# Fitting a nanobody to a Ruminococcus DUF960 protein

How can a binder cover an oily patch while satisfying the polar groups around it? The site on this target, a DUF960 domain-containing protein from Ruminococcus, offers leucines and aromatic rings on helix and strand surfaces, bordered by polar and charged side chains. Every structure and binding effect described here comes from computation, with no experiment behind it.

Target sequence: MFSENRYLTKRIHEELPLFLQLFLWNCIAELPVPKDYLQIFRLSGAGSQQIVLHCQEVPPYEKCYQFAVPFSPVTAKIYVIAEYDANQKPYATMLFAEEY

Starting nanobody: DVQLVESGGGLVQPGGSLRLSCAYSGSISKLYSVDWYRQAPGKERELVAGIFILAGGEADSTNYADSVKGRFTISRDSAKNTVYLQMNSLKPEDTAVYYCNALLESGGRVRNYWGQGTQVTVSS

Predicted structure:
Amino acid sequence: MFSENRYLTKRIHEELPLFLQLFLWNCIAELPVPKDYLQIFRLSGAGSQQIVLHCQEVPPYEKCYQFAVPFSPVTAKIYVIAEYDANQKPYATMLFAEEY
Amino acid sequence: DVQLVESGGGLVQPGGSLRLSCAYSGSISKLYSVDWYRQAPGKERELVAGIFILAGGEADSTNYADSVKGRFTISRDSAKNTVYLQMNSLKPEDTAVYYCNALLESGGRVRNYWGQGTQVTVSS
Repeated sequence: MFSENRYLTKRIHEELPLFLQLFLWNCIAELPVPKDYLQIFRLSGAGSQQIVLHCQEVPPYEKCYQFAVPFSPVTAKIYVIAEYDANQKPYATMLFAEEY
Repeated sequence: DVQLVESGGGLVQPGGSLRLSCAYSGSISKLYSVDWYRQAPGKERELVAGIFILAGGEADSTNYADSVKGRFTISRDSAKNTVYLQMNSLKPEDTAVYYCNALLESGGRVRNYWGQGTQVTVSS
């Protein structure tokens, strides 16, 4: 479950603007279909605008967002992965894809 | 079809207070954030305060420019479709046109929307 124990890697915390962190969590929370354990975000820039492509494999889903931001647009591939800890509690971690 | 209307600006003495309102209306399926910007004559538009609406009933996330921290407070009344900027301890340097900017979804598109602005003048 993505809504409870939310974690960030050190790189996400230090390198991804807080606005985008919050935006990505909200994309997952507002998913209109059952949530896959792997949520994929492809971030890119178009001039001064931020592009965010959110997708998952099962069930298939994708949505593209484009909007102005008060920071330099970020180019990155980001995963949010749902897992269970040793006490069978669900948690999710946001990380850059190269950290996986 | 989406409209943002700012109000509450005016003339005030240094040390005074004003409360700005940003009322949003139209076919809005999701509101993500509302920010206040300001632009003084001859200067670039700058971010003043922002509120990010978190899903699932979590408390909104707020942020402020260093120049206004402790003096300005952003808040939201979702029942009234309005975001407020409470401005206390106003200084002449706060004189500017204040604009609200909303990031929201309408017609299946997520876009930024701007109001027309409201003038704040702080003068002795």

Residues are numbered sequentially along each chain, without an antibody numbering scheme. Each round mutates the parent, the best design so far. Mutations always belong to the binder, and target residues are identified as such.

## Round 1: L54F/L103F

Is the L54F/L103F variant predicted to hold onto the target as well as before?

Result: Yes, and even better. In CDR2, F54 keeps the leucine's contact with target L22 and adds N26. In CDR3, F103 stays on target F19 and F67 but trades F23 for V69 and P70. The larger rings plausibly cover more surface, though their contributions cannot be separated here. Binder E105 loses its salt bridge to target K63. This variant becomes the parent.

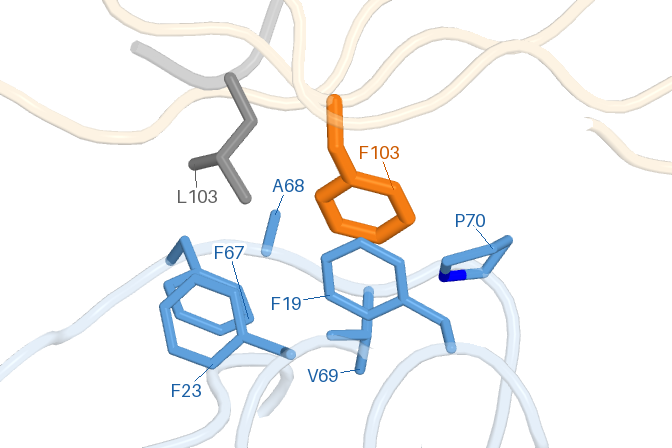
L103F near target F19, F67, V69 and P70, with the old side chain gray, the new one orange and target residues blue. In every panel, a dashed line is a polar contact in that particular model; a bond that most other predictions lack is treated as absent in the text.

## Round 2: S33V/V110D

Is predicted binding lower or higher after S33V/V110D?

Result: Much lower, and the model finds no reliable binding arrangement. In the parent, S33 of CDR1 touches target F19, while V110 of CDR3 rests on target F23 and F67. Burying a charge against those rings is probably costly, but valine could also crowd position 33.

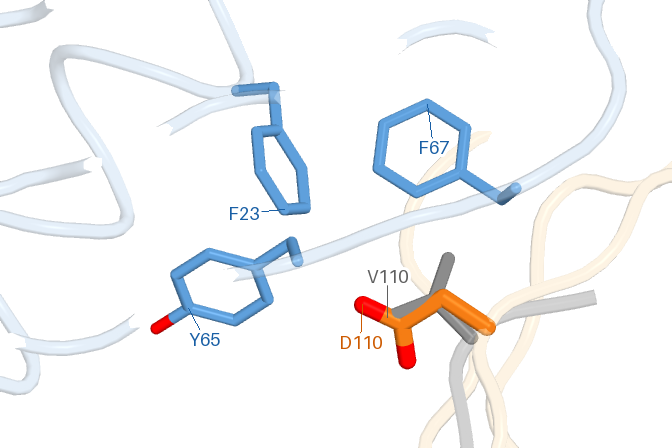
V110D overlaid on the parent's pose, near target F23, Y65 and F67.

## Round 3: Y32P/S33G

Should we expect Y32P/S33G to keep, gain or lose binding?

Result: It is likely to lose a great deal, and cannot be placed confidently on the target. The parent's Y32 and S33 lie against target F23 and F19, respectively. Proline and glycine remove those side chains and may also reshape CDR1.

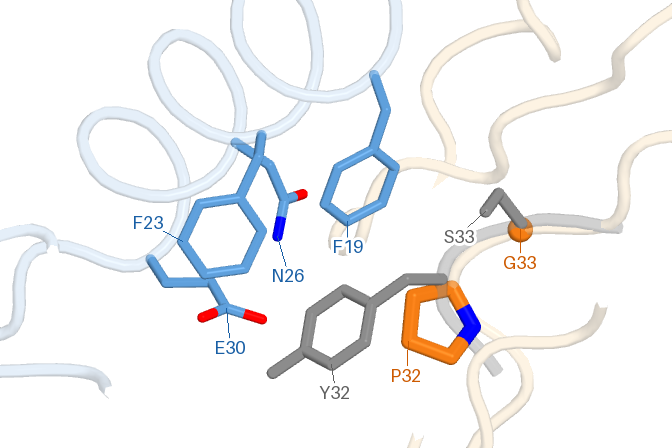
Y32P/S33G superimposed on the parent's pose, beside target F19 and F23.

## Round 4: Y32H/I53Q

Does the modelled Y32H/I53Q variant grip as well as its parent?

Result: No, far less well, with no dependable pose. Histidine offers target F23 a smaller, more polar ring than tyrosine. I53 only grazes target N26, but might support CDR2 from within. Either mutation could be responsible.

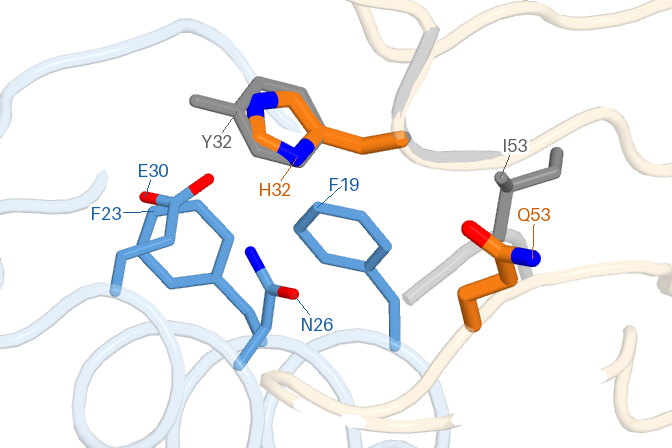
Y32H/I53Q placed on the parent's pose, near target F23 and N26.

## Round 5: V110I

Does V110I lower or raise predicted binding?

Result: It raises it. Both side chains contact target F23 and F67, so new partners do not explain the gain. Isoleucine's extra carbon may fill the space beside these rings more snugly. I110 is carried forward.

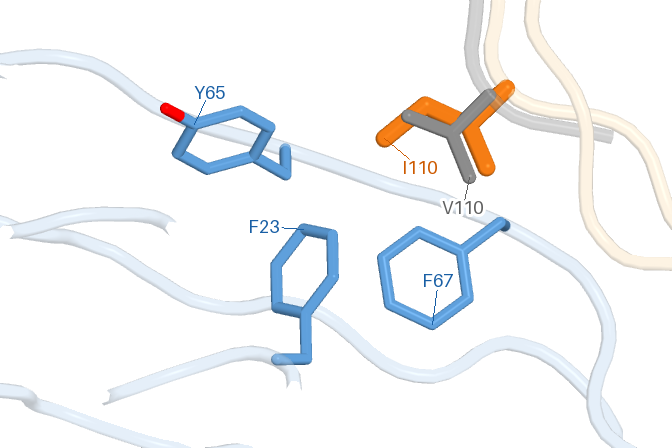
V110I beside target F23, Y65 and F67.

## Round 6: F103L

Is F103L expected to keep, gain or lose binding?

Result: A large loss is expected. Leucine touches target F19, F23 and F67 but gives up V69 and P70. Binder S33 and I110 also lose their respective contacts with target F19 and F23. This lone reversion suggests that the phenylalanine's reach matters, and the parent keeps it.

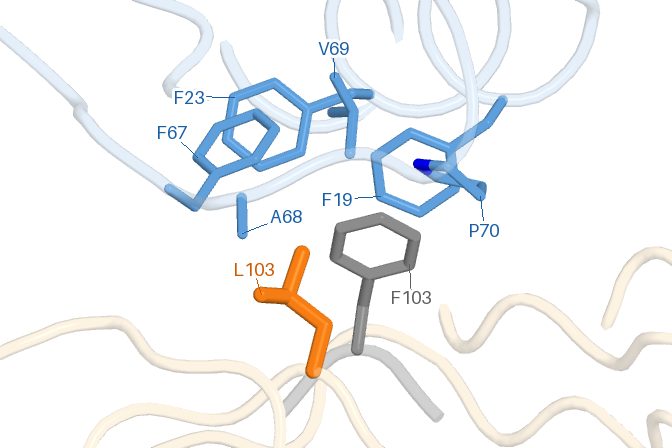
F103L among target F19, F23, F67, V69 and P70.

## Round 7: F103L/I110V

With F103L/I110V, is the predicted hold as good as the parent's?

Result: No, it is weaker. L103 again misses target V69 and P70, and V110 only skims target Y65, Q66 and F67. The drop is smaller than with F103L alone, perhaps because CDR3 settles differently: binder E105 regains its salt bridge to target K63, and binder N112 hydrogen-bonds to the backbone of target A68.

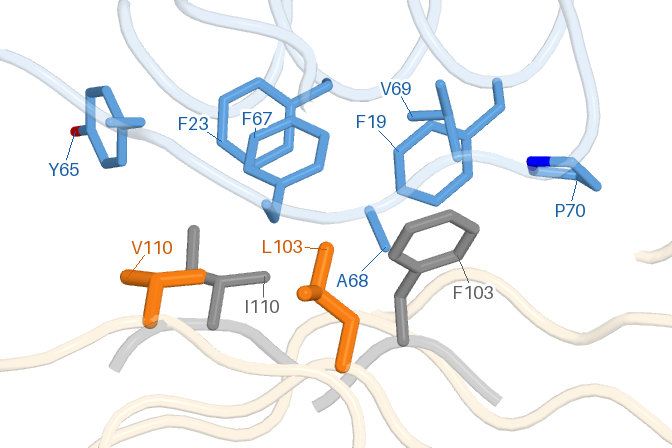
F103L/I110V near target F19, Y65, F67, V69 and P70.

## Round 8: Y32F/E58L

Is computed binding lower or higher after Y32F/E58L?

Result: Higher. F32 sheds a hydroxyl and stays against target F23. In CDR2, L58 exchanges a salt bridge with target R6 for packing against target S3. An exposed ion pair may be worth little because water competes for both charges, though neither mutation is tested alone. Both enter the parent.

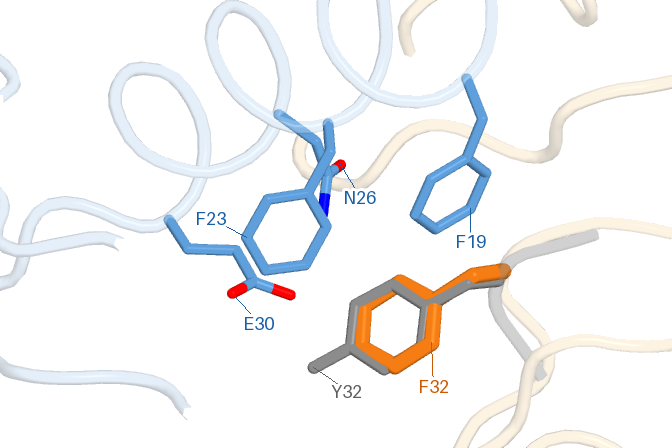
Y32F with target F19, F23, N26 and E30.

## Round 9: I53F/L58I

Would I53F/L58I be expected to keep, gain or lose binding?

Result: It is likely to keep it. F53 brushes target N26 as lightly as isoleucine does, and I58 takes over the contact with target S3. Both positions seem to tolerate these hydrophobic swaps. With nothing gained, the parent stays.

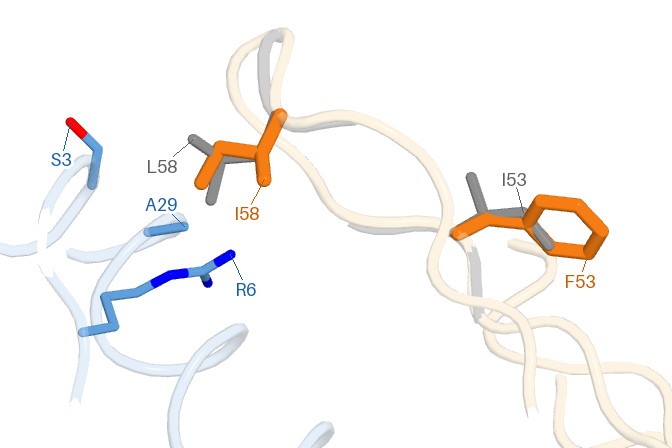
I53F/L58I, shown with target S3, R6 and A29.

## Round 10: K30R/A55P

Is K30R/A55P predicted to hold on as well as before?

Result: No, much less well, and no convincing complex emerges. The parent's K30, in CDR1, forms a salt bridge with target E30. Its A55, in CDR2, packs against that glutamate and makes a backbone hydrogen bond to target N26. Arginine preserves the charge, so proline is the likelier cause.

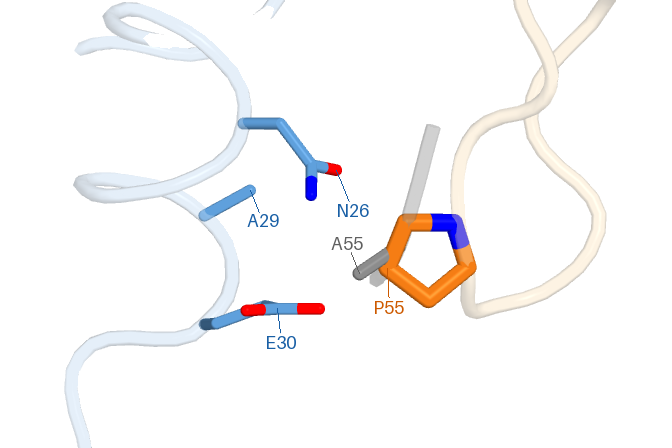
A55P laid onto the parent's pose, near target N26, A29 and E30.

## Round 11: A55P

Is predicted binding lower or higher with A55P alone?

Result: Far lower, again without a trustworthy pose, so proline suffices for the loss. It lacks a backbone NH and restricts the loop's shape, which could disrupt the hydrogen bond to target N26 and the fit against target E30.

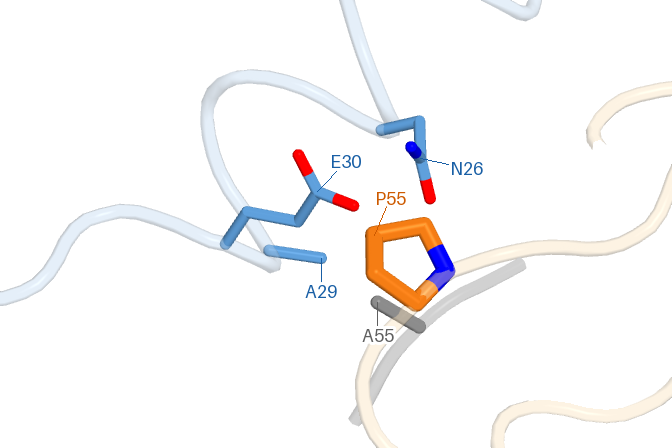
A55P alone, overlaid on the parent's pose beside target N26 and E30.

## Round 12: I110V

What is expected of I110V: binding kept, gained or lost?

Result: It is likely to lose binding. In this parent, I110 reaches target F23, Y65 and F67, whereas valine misses Y65. Together with round 5, this suggests that the extra carbon helps fill the aromatic cluster.

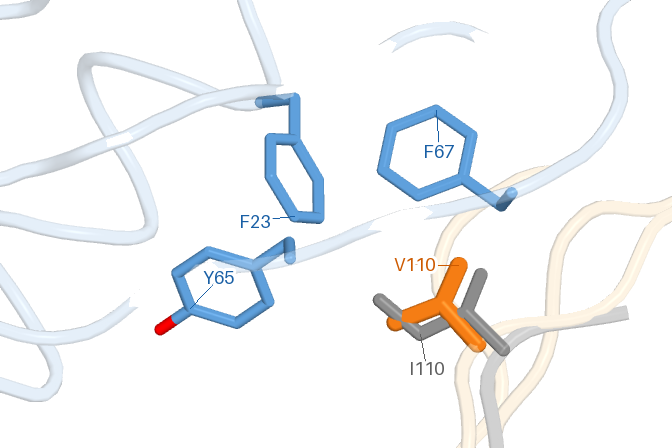
I110V next to target F23, Y65 and F67.

## Round 13: K30R/L58Y

Does K30R/L58Y hold the target as well in the model?

Result: No, less well. R30 keeps the salt bridge with target E30 and adds a hydrogen bond to target N26. Y58 touches target A29 as well as S3. These added contacts leave the decline unexplained.

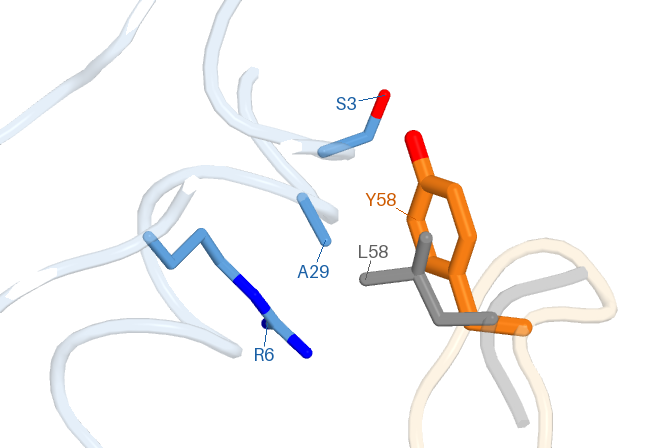
L58Y near target S3, R6 and A29.

## Round 14: K30L/I110R

Does predicted binding fall or rise after K30L/I110R?

Result: It falls sharply, leaving the binder's placement uncertain. Leucine cannot pair with the charge of target E30, and arginine brings a long, charged chain to the spot where I110 meets target F23, Y65 and F67. Either could do the damage.

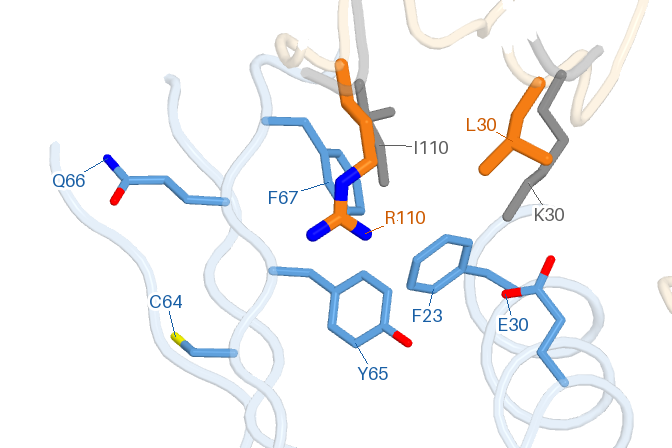
K30L/I110R set on the parent's pose, with target F23, E30, Y65 and F67.

## Round 15: K30R/R109T

Is K30R/R109T expected to keep, gain or lose binding?

Result: It is likely to lose some. R30 again engages target N26 and E30, while CDR3 position 109 has no lasting target contact before or after. The contacts offer no explanation. Arginine may suit position 30 less well, or T109 may alter its loop.

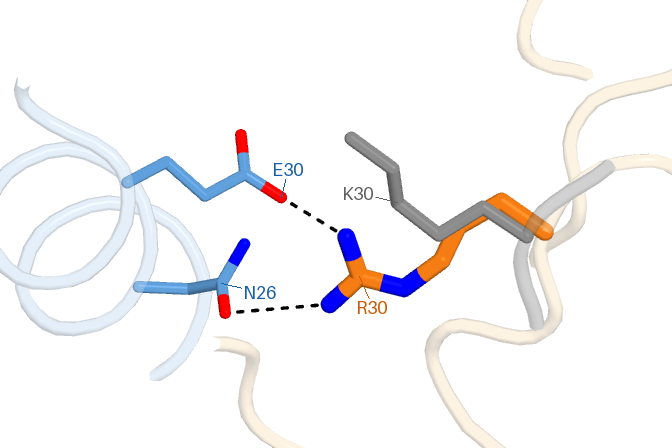
K30R beside target N26 and E30.

## Round 16: K30R/F54T

Is the predicted grip of K30R/F54T as good as before?

Result: No, it is much weaker. R30 contacts target N26 and E30, but T54 loses the ring's packing on target L22 and N26. Neighbouring binder A55 loses both its hydrogen bond and its packing, and a new contact between binder W114 and target P70 does not compensate. F54 may anchor this stretch of CDR2, though K30R could share the blame.

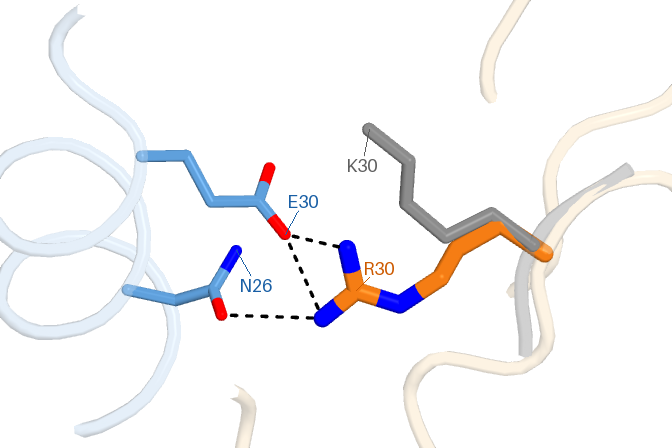
K30R with target N26 and E30.

## Round 17: F52Y/L58E

Is modelled binding lower or higher after F52Y/L58E?

Result: Much lower. In CDR2, Y52 keeps the phenylalanine's partners, target F19, L22, F23 and N26. E58 leaves target S3 and restores the salt bridge to target R6, while binder F32 loses target F23. A hydroxyl may fit poorly in this largely oily spot, but the returning glutamate could also contribute.

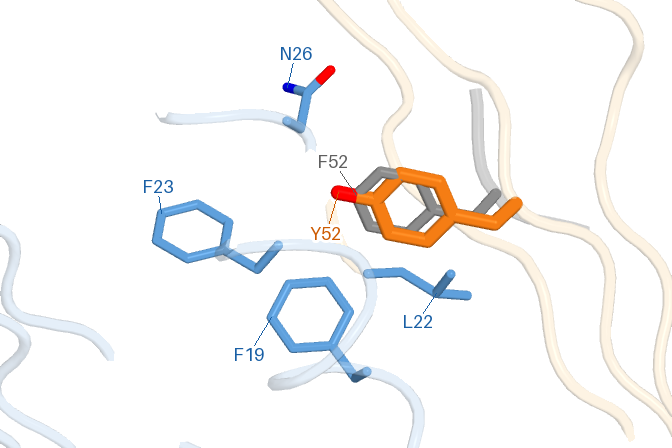
F52Y among target F19, L22, F23 and N26.

## Round 18: F32Y/I110L

Should F32Y/I110L keep, gain or lose predicted binding?

Result: It is likely to keep it. Y32 still rests on target F23, and L110 retains target Y65 and F67 but leaves F23. Binder F103 picks up target F23 while giving up V69 and P70. The hydrophobic side chains seem able to share out this surface in another way, so those last two contacts are not indispensable. The parent is unchanged.

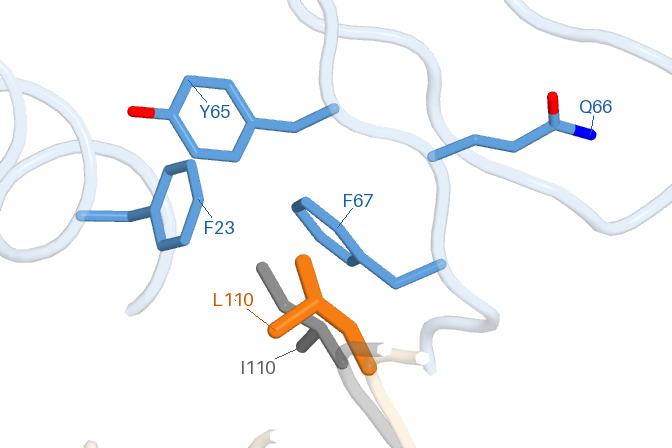
I110L near target F23, Y65, Q66 and F67.

## Round 19: F52M/I110Q

Is F52M/I110Q predicted to hold on as well as the parent?

Result: No, far less well, and the model settles on no credible pose. Flexible methionine replaces the ring lying against target F19, L22, F23 and N26, while glutamine puts a polar amide among target F23, Y65 and F67. Both plausibly weaken the packing, in unknown shares.

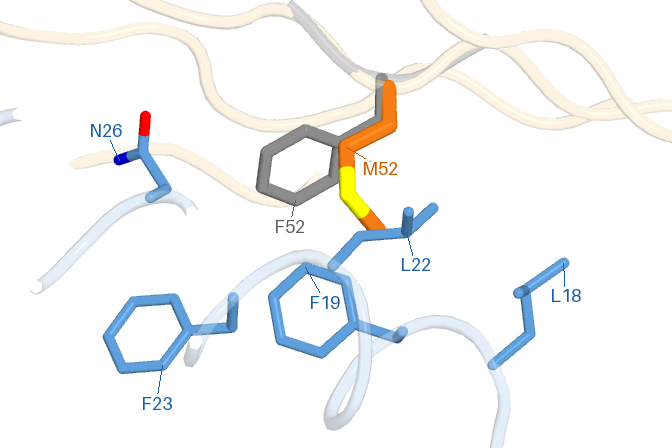
F52M superimposed on the parent's pose, with target F19, L22, F23 and N26.

## Which design comes out best?

The round 8 design, carrying Y32F/L54F/E58L/L103F/V110I, is predicted to bind far better than the starting nanobody. Confidence in its modelled interface is moderate.

Final sequence: DVQLVESGGGLVQPGGSLRLSCAYSGSISKLFSVDWYRQAPGKERELVAGIFIFAGGLADSTNYADSVKGRFTISRDSAKNTVYLQMNSLKPEDTAVYYCNAFLESGGRIRNYWGQGTQVTVSS

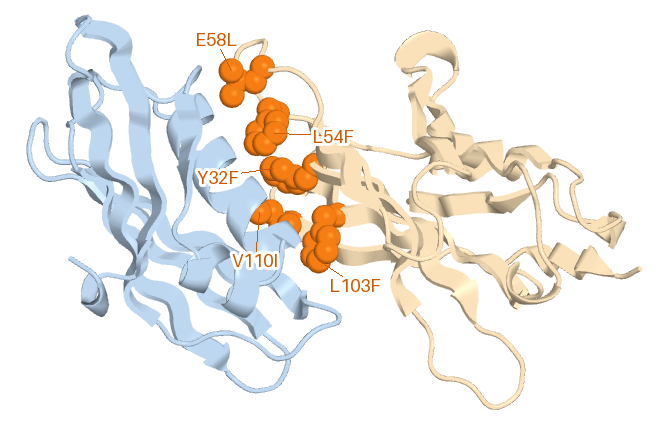
The final complex, with the target pale blue, the binder pale orange and side chains that differ from the start as orange spheres.

## What does this target want from a binder?

The predictions favor a broad hydrophobic face. Binder F52 and F54 cover the target helix around F19, L22, F23 and N26, with phenylalanine or tyrosine at binder position 32 against target F23. Binder F103 and I110 extend that face onto the strand residues around target F67. Single mutations give the firmest evidence: phenylalanine beats leucine at 103, and isoleucine beats valine at 110.

At the rim, the favored binder keeps K30 opposite target E30, a small S33 against target F19, and A55 with its backbone bonded to target N26. Leucine or isoleucine suits position 58.

The clearest thing to avoid is proline at 55. Paired mutations also argue, less directly, against charged or polar residues at 110, replacing F52, a small polar residue at 54, and proline and glycine at 32 and 33. No variant with arginine at 30 improves on its parent, a reminder that an extra hydrogen bond need not mean stronger predicted binding.